# Swapping side chains in a nanobody against YafQ

The target is the mRNA interferase YafQ from Gammaproteobacteria.

Target sequence: MLKIRYSSAFKKDLKPFQHDKSAISVINTVLKLLVTGKPLPREYKEHSLKGNYIGYLECHGKPDLLLIYKRTEQEVFLYRVGSHAKLFKL

Starting nanobody, numbered sequentially along the chain: EVQLVESGGGLVQPGGSLTLSCAASGFTVGDYTMAWYRQAPGKKRELVAGIIPFDITYYMDSVKGRFTISRDNAKNSVYLQMNSLRAEDTAVYYCAAEDGYRDTEPYWGQGTLVTVSS

Folding the sequences together gives this model.
């Protein structure tokens, strides 16, 4: 099982969702899958990012709820979470 | 000074339940990744469950659906509810506090023994 680490931006991104049961449930489900180190199911649409997020992966927890992260052999690093508009308009 | 004090371990029959507690001092549990690890005799210490800020939780496969990690910020404490216990759950259980931003050595409690035996 991989360790989870996170950025300060990820923690800030989560704050608006803290009482959104649907969003938190989806995030928990994705993290449970990520810590296995195995490929995500195809419905999560995991892919590499470019530009300012080069070196990161993205997946879709549900429509318009994205996670941006890295995985190594030892950890999952959670960088950002949120809507496409929020994550790509910064 | 950072301290973690585990309690609630004991002897229990297979299928039974225990609640482990971890009382923290010297820091705020809500700001850290809190985790439970376990170590069986002759085995490596392994991560069992973790909780990051905003109560996002994760579990090792063999305990999911049976164990629940939780946090009480008012009591500065973390808990592990263990249900449907099996013989392979026998271990010393350790509470750990980890800096979620860096890969640094955790703060460790002294551990509490859980024995699952008929």
């Amino acid at each position: 099982m991989l360790k989870i680490r996170y950025s300060s931006a990820f923690k800030k991104d989560l704050k608006p969702f803290q009482h959104d049961k649907s969003a938190i449930s989806v995030i928990n489900t994705v993290l449970k899958l990520l810590v296995t180190g195995k490929p995500l199911p195809r419905e999560y649409k995991e892919h590499s990012l470019k530009g300012n997020y080069i070196g990161y992966l993205e997946c879709h927890g549900k429509p318009d709820l994205l996670l941006i992260y890295k995985r190594t052999e030892q950890e999952v690093f959670l960088y950002r979470v949120g809507s496409h508009a929020k994550l790509f308009k910064l | 000074e950072v301290q973690l004090v585990e309690s609630g371990g004991g002897l229990v029959q297979p299928g039974g339940s225990l609640t482990l507690s971890c009382a923290a001092s010297g820091f705020t549990v809500g700001d850290y990744t809190m985790a439970w690890y376990r170590q069986a005799p002759g085995k490596k210490r392994e991560l069992v469950a973790g909780i990051i800020p905003f109560d996002i939780t994760y579990y090792m496969d063999s305990v999911k659906g049976r164990f629940t990690i939780s946090r009480d910020n008012a009591k500065n404490s973390v808990y592990l509810q263990m249900n449907s216990l099996r013989a392979e759950d026998t271990a010393v259980y350790y509470c750990a506090a980890e800096d979620g931003y860096r890969d640094t050595e955790p703060y460790w409690g002294q551990g509490t023994l859980v024995t699952v035996s008929s």

All structures and binding effects here are computer predictions, not measurements.

## CDR2 and CDR3 against the helices and first strand

Step 1 is Phe54Glu + Tyr58Leu in the nanobody's CDR2. Phe54 lies against target Lys11, Leu14, Lys15 and Gln18, while Tyr58 covers target Met1 and Ile4. The pair ranks worse and has no reliable pose, so the starting sequence remains the working design. Despite its lysines, this patch may prefer a ring to a carboxylate, since lysine stems are nonpolar.

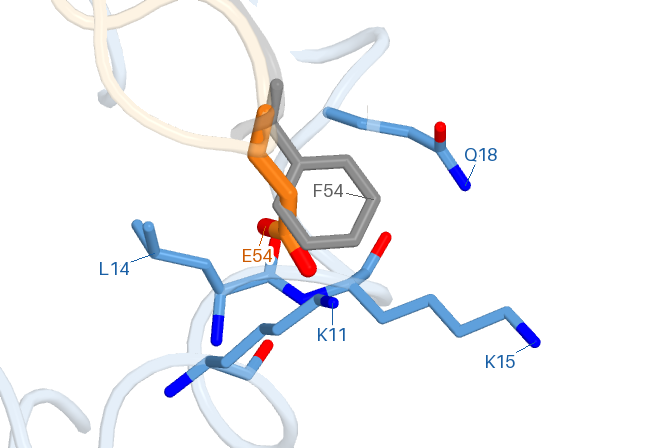
Phe54Glu is laid onto the earlier pose, with the old side chain gray, the new one orange, and target Lys11, Leu14, Lys15 and Gln18 blue. Each close-up shows one of several predicted models, with close polar atoms joined by dashes; only those that persist from model to model count as bonds in the text.

Step 2 tries Pro53Leu + Tyr101Leu. Pro53 touches target Tyr6 and Lys11; Tyr101, in CDR3, lies along target Tyr6, Ser7 and Ser8 and makes a backbone hydrogen bond to Arg5. The swaps are predicted to be harmless but are not kept. Leu53 adds target Leu14, while the Arg5 bond and binder Ile52's contact with Tyr6 disappear, so gains and losses may cancel.

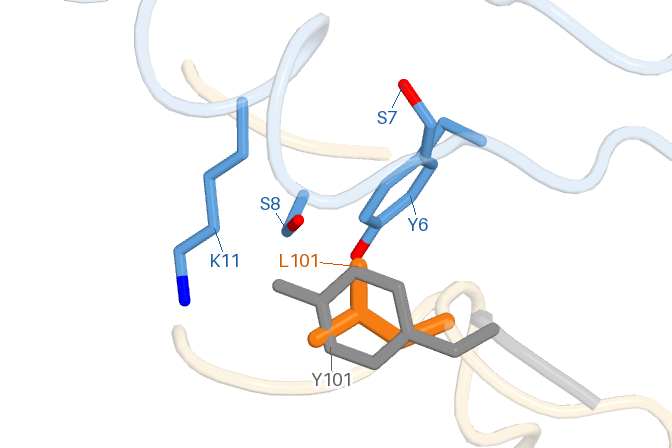
Tyr101Leu is shown with target Tyr6, Ser7, Ser8 and Lys11.

Step 3 combines Ile56Met + Tyr58Asn + Tyr101Ser. Besides those two tyrosines, it replaces an isoleucine nestled among target Leu14, Ile24, Ile27, Asn28 and Leu31. It scores level with the working design, which stays. Each new side chain touches less of the target, but binder Ile52 picks up target Ile4, perhaps compensating.

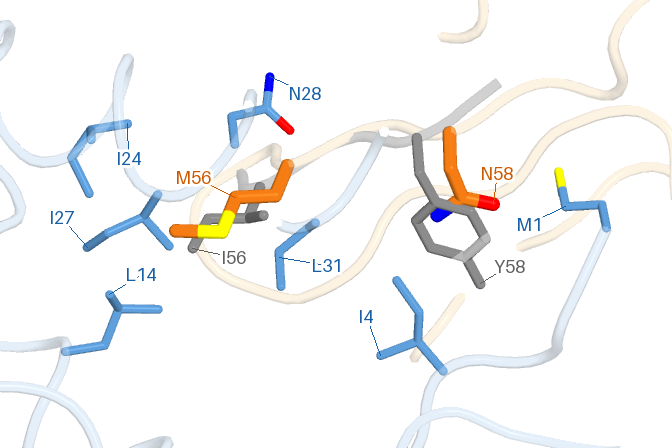
Ile56Met + Tyr58Asn appears with target Met1, Ile4, Leu14, Ile24, Ile27, Asn28 and Leu31.

Step 4, Thr33Val + Pro53Leu, revisits the proline alongside a CDR1 threonine that only grazes target Tyr6. The ranking is essentially unchanged, and neither swap is kept. Val33 now meets Tyr6 and Leu53 again reaches target Leu14, so extra contact alone does not guarantee a gain.

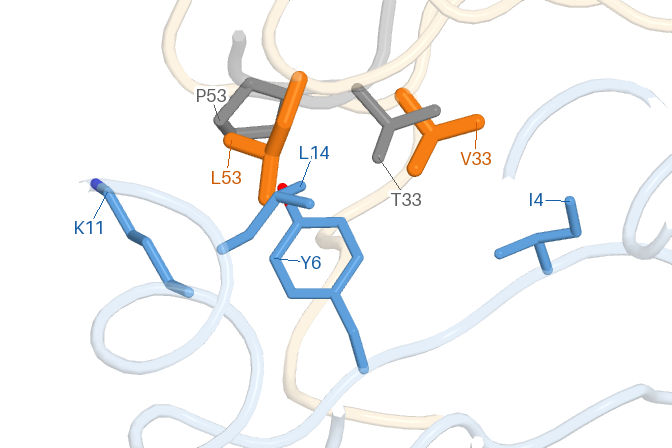
Thr33Val + Pro53Leu is drawn beside target Ile4, Tyr6, Lys11 and Leu14.

Step 5 is Ile56Leu + Tyr101Pro, changing the isoleucine between the target's helices and the tyrosine along target residues 5 to 8. This variant is predicted to bind far more tightly and becomes the working design. Leu56 loses target Ile24, Pro101 keeps Tyr6 but gives up the Arg5 bond, and binder Tyr58 gains target Leu31. These contacts hardly explain so large a gain. Proline may stiffen CDR3 in a suitable shape, though neither swap is tested alone.

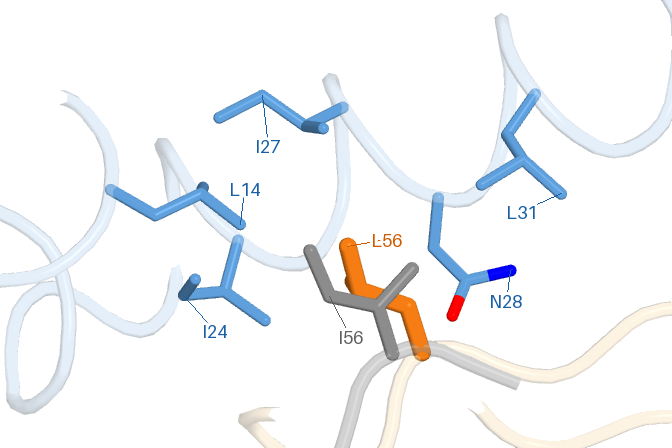
Ile56Leu sits among target Leu14, Ile24, Ile27, Asn28 and Leu31.

Step 6 tries Asp31Trp + Phe54Lys + Leu56Trp. Asp31 in CDR1 now just brushes target Tyr6 and Lys11, while Phe54 and Leu56 both rest on target Leu14 and nearby helical residues. The variant scores far below the working design and is dropped. It cannot be placed reliably; plausibly Lys54 is repelled by the target's lysines and Trp56 is too bulky.

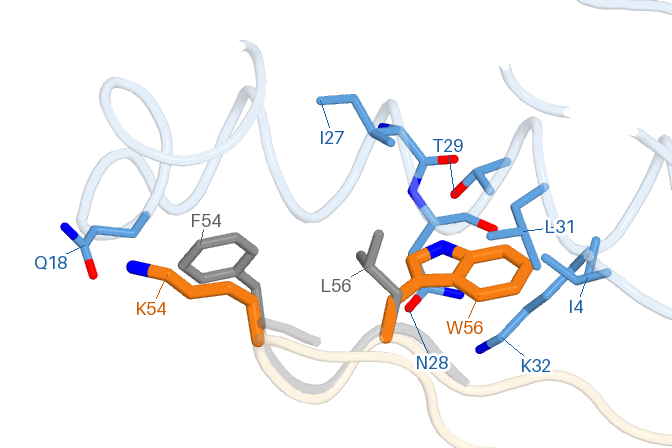
Phe54Lys + Leu56Trp is overlaid on the earlier pose near target Gln18, Ile27, Asn28 and Leu31.

Step 7 is Pro53Leu + Leu56Met + Gly100Ser. Pro53 touches target Tyr6 and Lys11, Leu56 meets target Leu14, Ile27, Asn28 and Leu31, and Gly100 pairs backbone to backbone with Tyr6. Together the swaps are predicted to strengthen binding, and all enter the working design.

Leu53 adds target Phe10 and Leu14, while Met56 trades Leu14 for Ile24. Ser100 rests on target Arg5 and Tyr6, hydrogen bonding to the latter's backbone, and binder Glu98 replaces Asp103 as the salt bridge partner of target Lys3. Leu53 and Met56 brought no gain in earlier combinations, so they may work by sharing the hydrophobic patch, or depend on the altered CDR3.

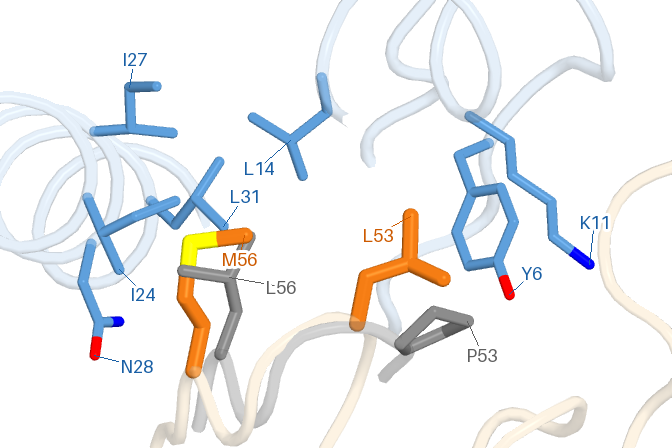
Pro53Leu + Leu56Met is shown against target Tyr6, Lys11, Leu14, Ile24, Ile27, Asn28 and Leu31.

## Around the target's N-terminus

Step 8 tests Tyr58Phe + Glu98Gln + Pro101Ser. Tyr58 covers target Met1, Ile4 and Val35, Glu98 pairs with target Lys3, and Pro101 spans target Tyr6 to Ser8. The result ranks worse and is set aside. Phe58 keeps the same partners, but Gln98 reduces the salt bridge to a hydrogen bond, and Ser101 exchanges proline's packing for a backbone bond to target Arg5. The CDR3 swaps therefore look the likelier cause.

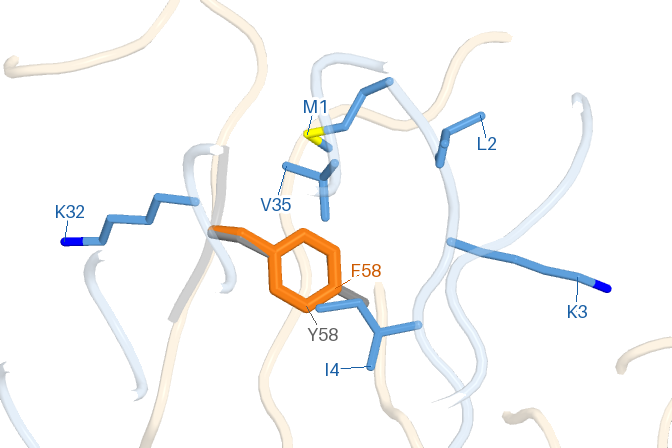
Tyr58Phe is drawn with target Met1 through Ile4, Lys32 and Val35.

Step 9 is Tyr32Asn + Tyr58Phe + Ser100Thr. Here the same Tyr58 swap accompanies changes to Tyr32, which skims target Tyr6, and Ser100, which bonds to its backbone. Predicted binding is much weaker, and nothing is kept. Thr100 loses that bond, Pro101 leaves target Ser7 and Ser8, and Phe58 leaves target Val35. Threonine's extra methyl may disturb how CDR3 sits.

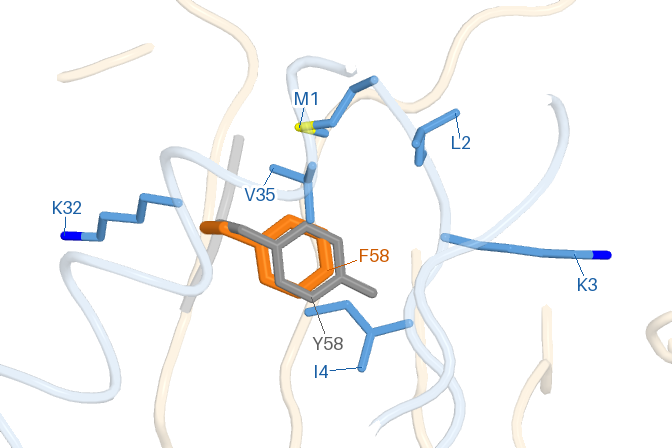
Tyr58Phe in this variant appears near target Met1, Ile4, Lys32 and Val35.

## The patch around target Tyr6 and the adjoining strand

Step 10 combines Leu53Gln + Thr57Tyr + Asp103Glu. Leu53 contacts target Tyr6, Phe10, Lys11 and Leu14, Thr57's backbone bonds to target Asn28, and Asp103 forms a salt bridge with target Arg5. The set ranks far worse and is discarded. No dependable pose emerges, but putting a polar amide in leucine's largely nonpolar site is a reasonable suspect.

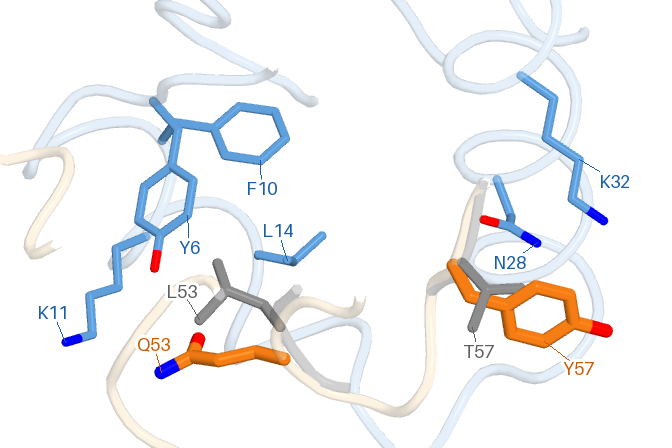
Leu53Gln + Thr57Tyr is shown with target Tyr6, Phe10, Lys11, Leu14, Asn28 and Lys32.

Step 11, Thr33Tyr + Leu53Trp, puts aromatics in place of that leucine and a threonine lightly touching target Ile4 and Tyr6. It is predicted to be very harmful, so the working design stands. The binding geometry is uncertain, though two large rings probably crowd Tyr6.

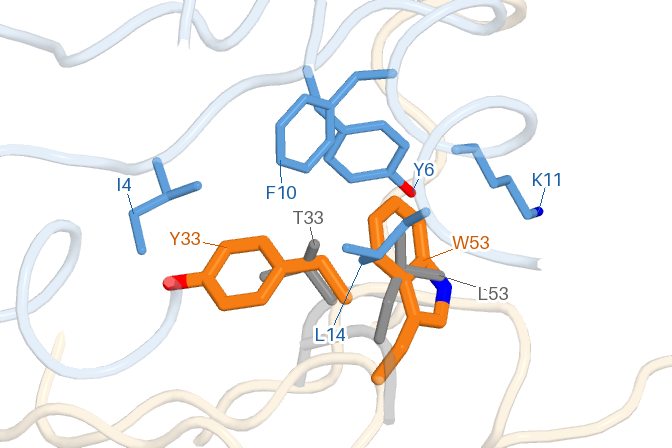
Thr33Tyr + Leu53Trp appears beside target Ile4, Tyr6, Phe10, Lys11 and Leu14.

Step 12 is Tyr58Lys + Tyr59Phe + Glu98Leu. Tyr58 lies on target Met1, Ile4 and Val35, Tyr59 hardly reaches Met1, and Glu98 pairs with target Lys3. The variant scores far below the working design, lacks a trustworthy pose and is dropped. Removing an acid while adding a lysine likely suits this basic strand poorly.

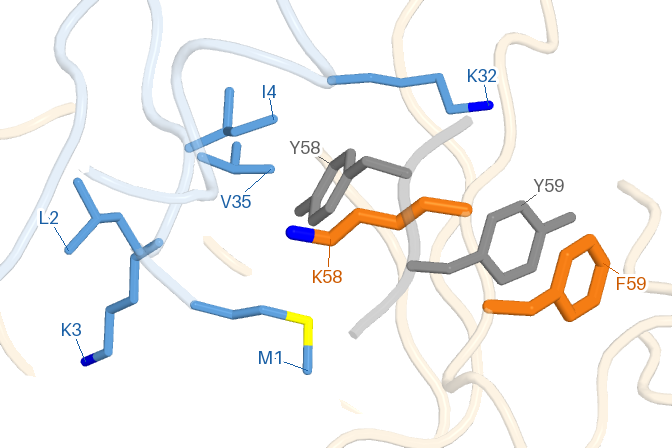
Tyr58Lys + Tyr59Phe is drawn with target Met1 through Ile4, Lys32 and Val35.

Step 13 tries Ser100Thr + Pro101Val, where CDR3 runs along target Arg5 to Ser8. It is predicted to weaken binding and is not adopted. Both new residues make backbone hydrogen bonds, but proline's packing goes, as do the salt bridges to target Lys3 and Arg5. As in step 8, backbone bonding seems a poor substitute for the fit of serine and proline.

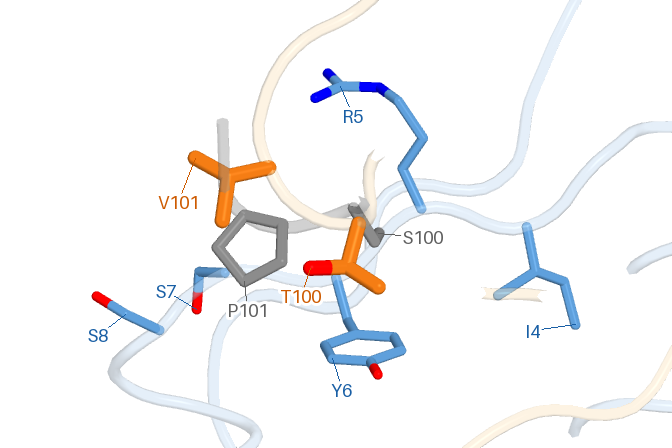
Ser100Thr + Pro101Val is shown along target Ile4, Arg5, Tyr6, Ser7 and Ser8.

## Across the helical face and the strand beside it

Step 14 is Thr33Ile + Met56Ile. Thr33 sits at the fringe of target Ile4 and Tyr6, and Met56 reaches target Ile24, Ile27, Asn28 and Leu31. The pair ranks worse and is left behind. Ile33 gains packing, but Ile56 misses Ile27 and Leu31, and binder Leu53 loses target Phe10. In this background, flexible methionine may fit better than branched isoleucine, or Ile33 may displace its neighbors.

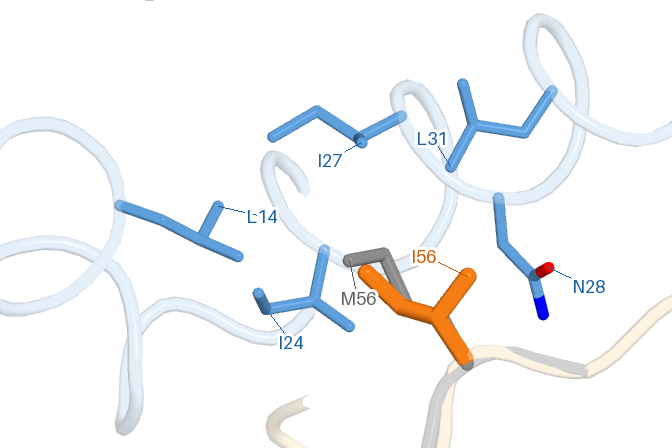
Met56Ile appears among target Leu14, Ile24, Ile27, Asn28 and Leu31.

Step 15 combines Phe54Tyr + Thr57Asn + Tyr58Leu. Phe54 covers target Leu14, Lys15, Gln18 and Ile24, Thr57 bonds to target Asn28, and Tyr58 covers target Met1, Ile4 and Val35. The swaps are predicted to be harmless, and the working design stays. Those contacts all survive, with Leu58 adding target Leu31 and Lys32. The tolerance makes sense, since position 54 stays aromatic and position 57 bonds through its backbone.

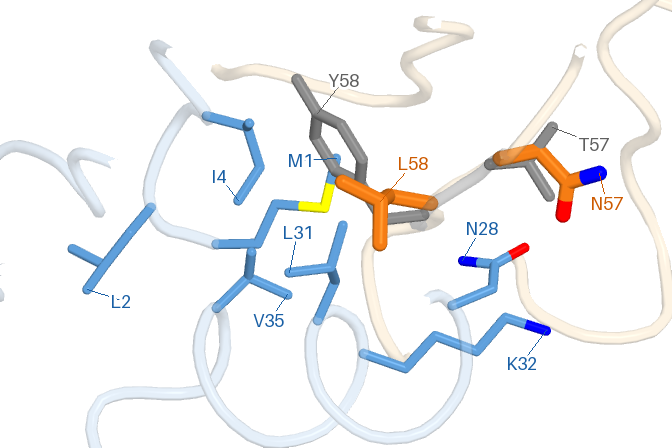
Thr57Asn + Tyr58Leu is drawn near target Met1, Ile4, Asn28, Leu31, Lys32 and Val35.

Step 16, Thr33Phe + Asp103Trp, replaces the threonine near target Ile4 and Tyr6 and the aspartate paired with target Arg5. It ranks far worse and is rejected. Without a credible pose, crowding at position 33 and loss of the charge pair are only likely explanations.

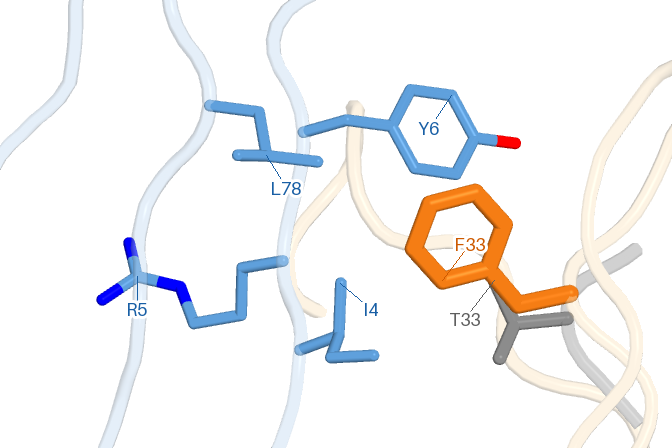
Thr33Phe is shown with target Ile4, Arg5, Tyr6 and Leu78.

Step 17 is Leu53Pro + Phe54Ile + Tyr58Leu, changing both residues on target Leu14 and the tyrosine over target Met1. It is predicted to bind far more weakly, cannot be positioned with confidence and is not kept. Since Leu58 is tolerated in step 15, suspicion falls on the reduced reach of positions 53 and 54.

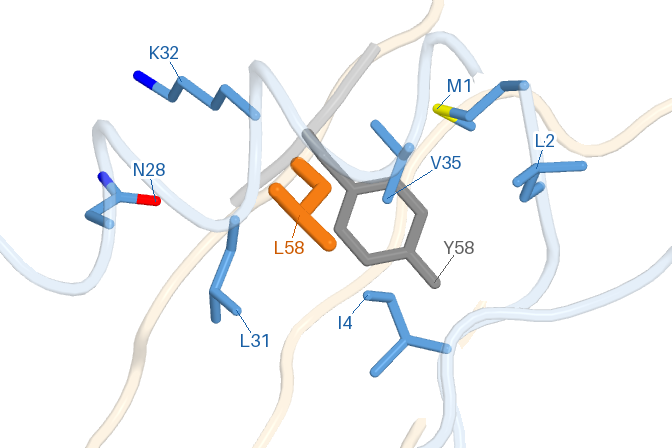
Tyr58Leu appears beside target Met1, Ile4, Asn28, Leu31, Lys32 and Val35.

Step 18 tests Tyr58Asn + Ser100Asp. Tyr58 rests on target Met1, Ile4 and Val35, and Ser100 on target Arg5 and Tyr6. The pair scores far below the working design and is dropped, with no convincing pose. Asn58 is tolerated in step 3, albeit in another background, so the larger cost may be pressing a carboxylate against the target's backbone.

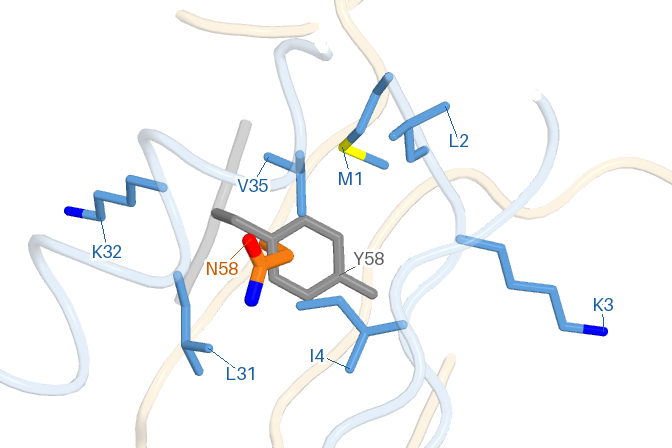
Tyr58Asn is drawn with target Met1 through Ile4, Leu31, Lys32 and Val35.

## The whole interface

The best design overall comes from step 7. It carries Pro53Leu + Ile56Met + Gly100Ser + Tyr101Pro, scores far above the start and has a confidently predicted interface.

Final sequence: EVQLVESGGGLVQPGGSLTLSCAASGFTVGDYTMAWYRQAPGKKRELVAGIILFDMTYYMDSVKGRFTISRDNAKNSVYLQMNSLRAEDTAVYYCAAEDSPRDTEPYWGQGTLVTVSS

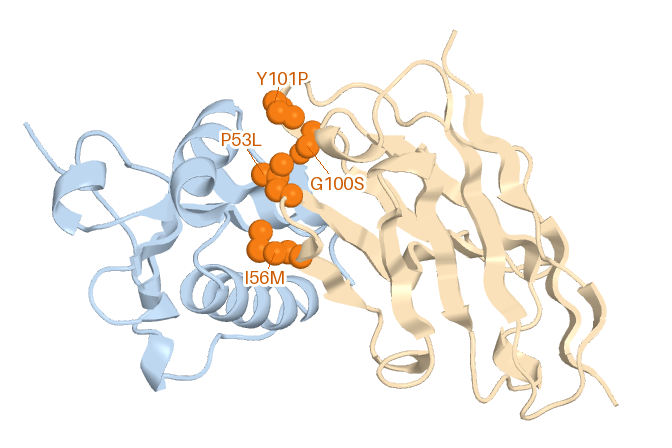
The final complex shows the target in pale blue and the binder in pale orange, with side chains changed from the start as orange spheres.

On the target's helices, the predictions favor a hydrophobic CDR2: leucine at 53, an aromatic ring at 54, and methionine or leucine at 56. Position 57 contributes through its backbone, while tyrosine or leucine at 58 covers target Met1, Ile4 and Val35. Along the first strand, they favor binder Ser100 and Pro101, with acids at 98 and 103 facing target Lys3 and Arg5.

Every swap comes in a combination, so these individual preferences are inferences. With that caution, the predictions argue against aromatics at binder position 33, tryptophan at 53 or 56, glutamine at 53, charges at 54 or 58, threonine or aspartate at 100, and giving up Pro101 or either of those CDR3 acids.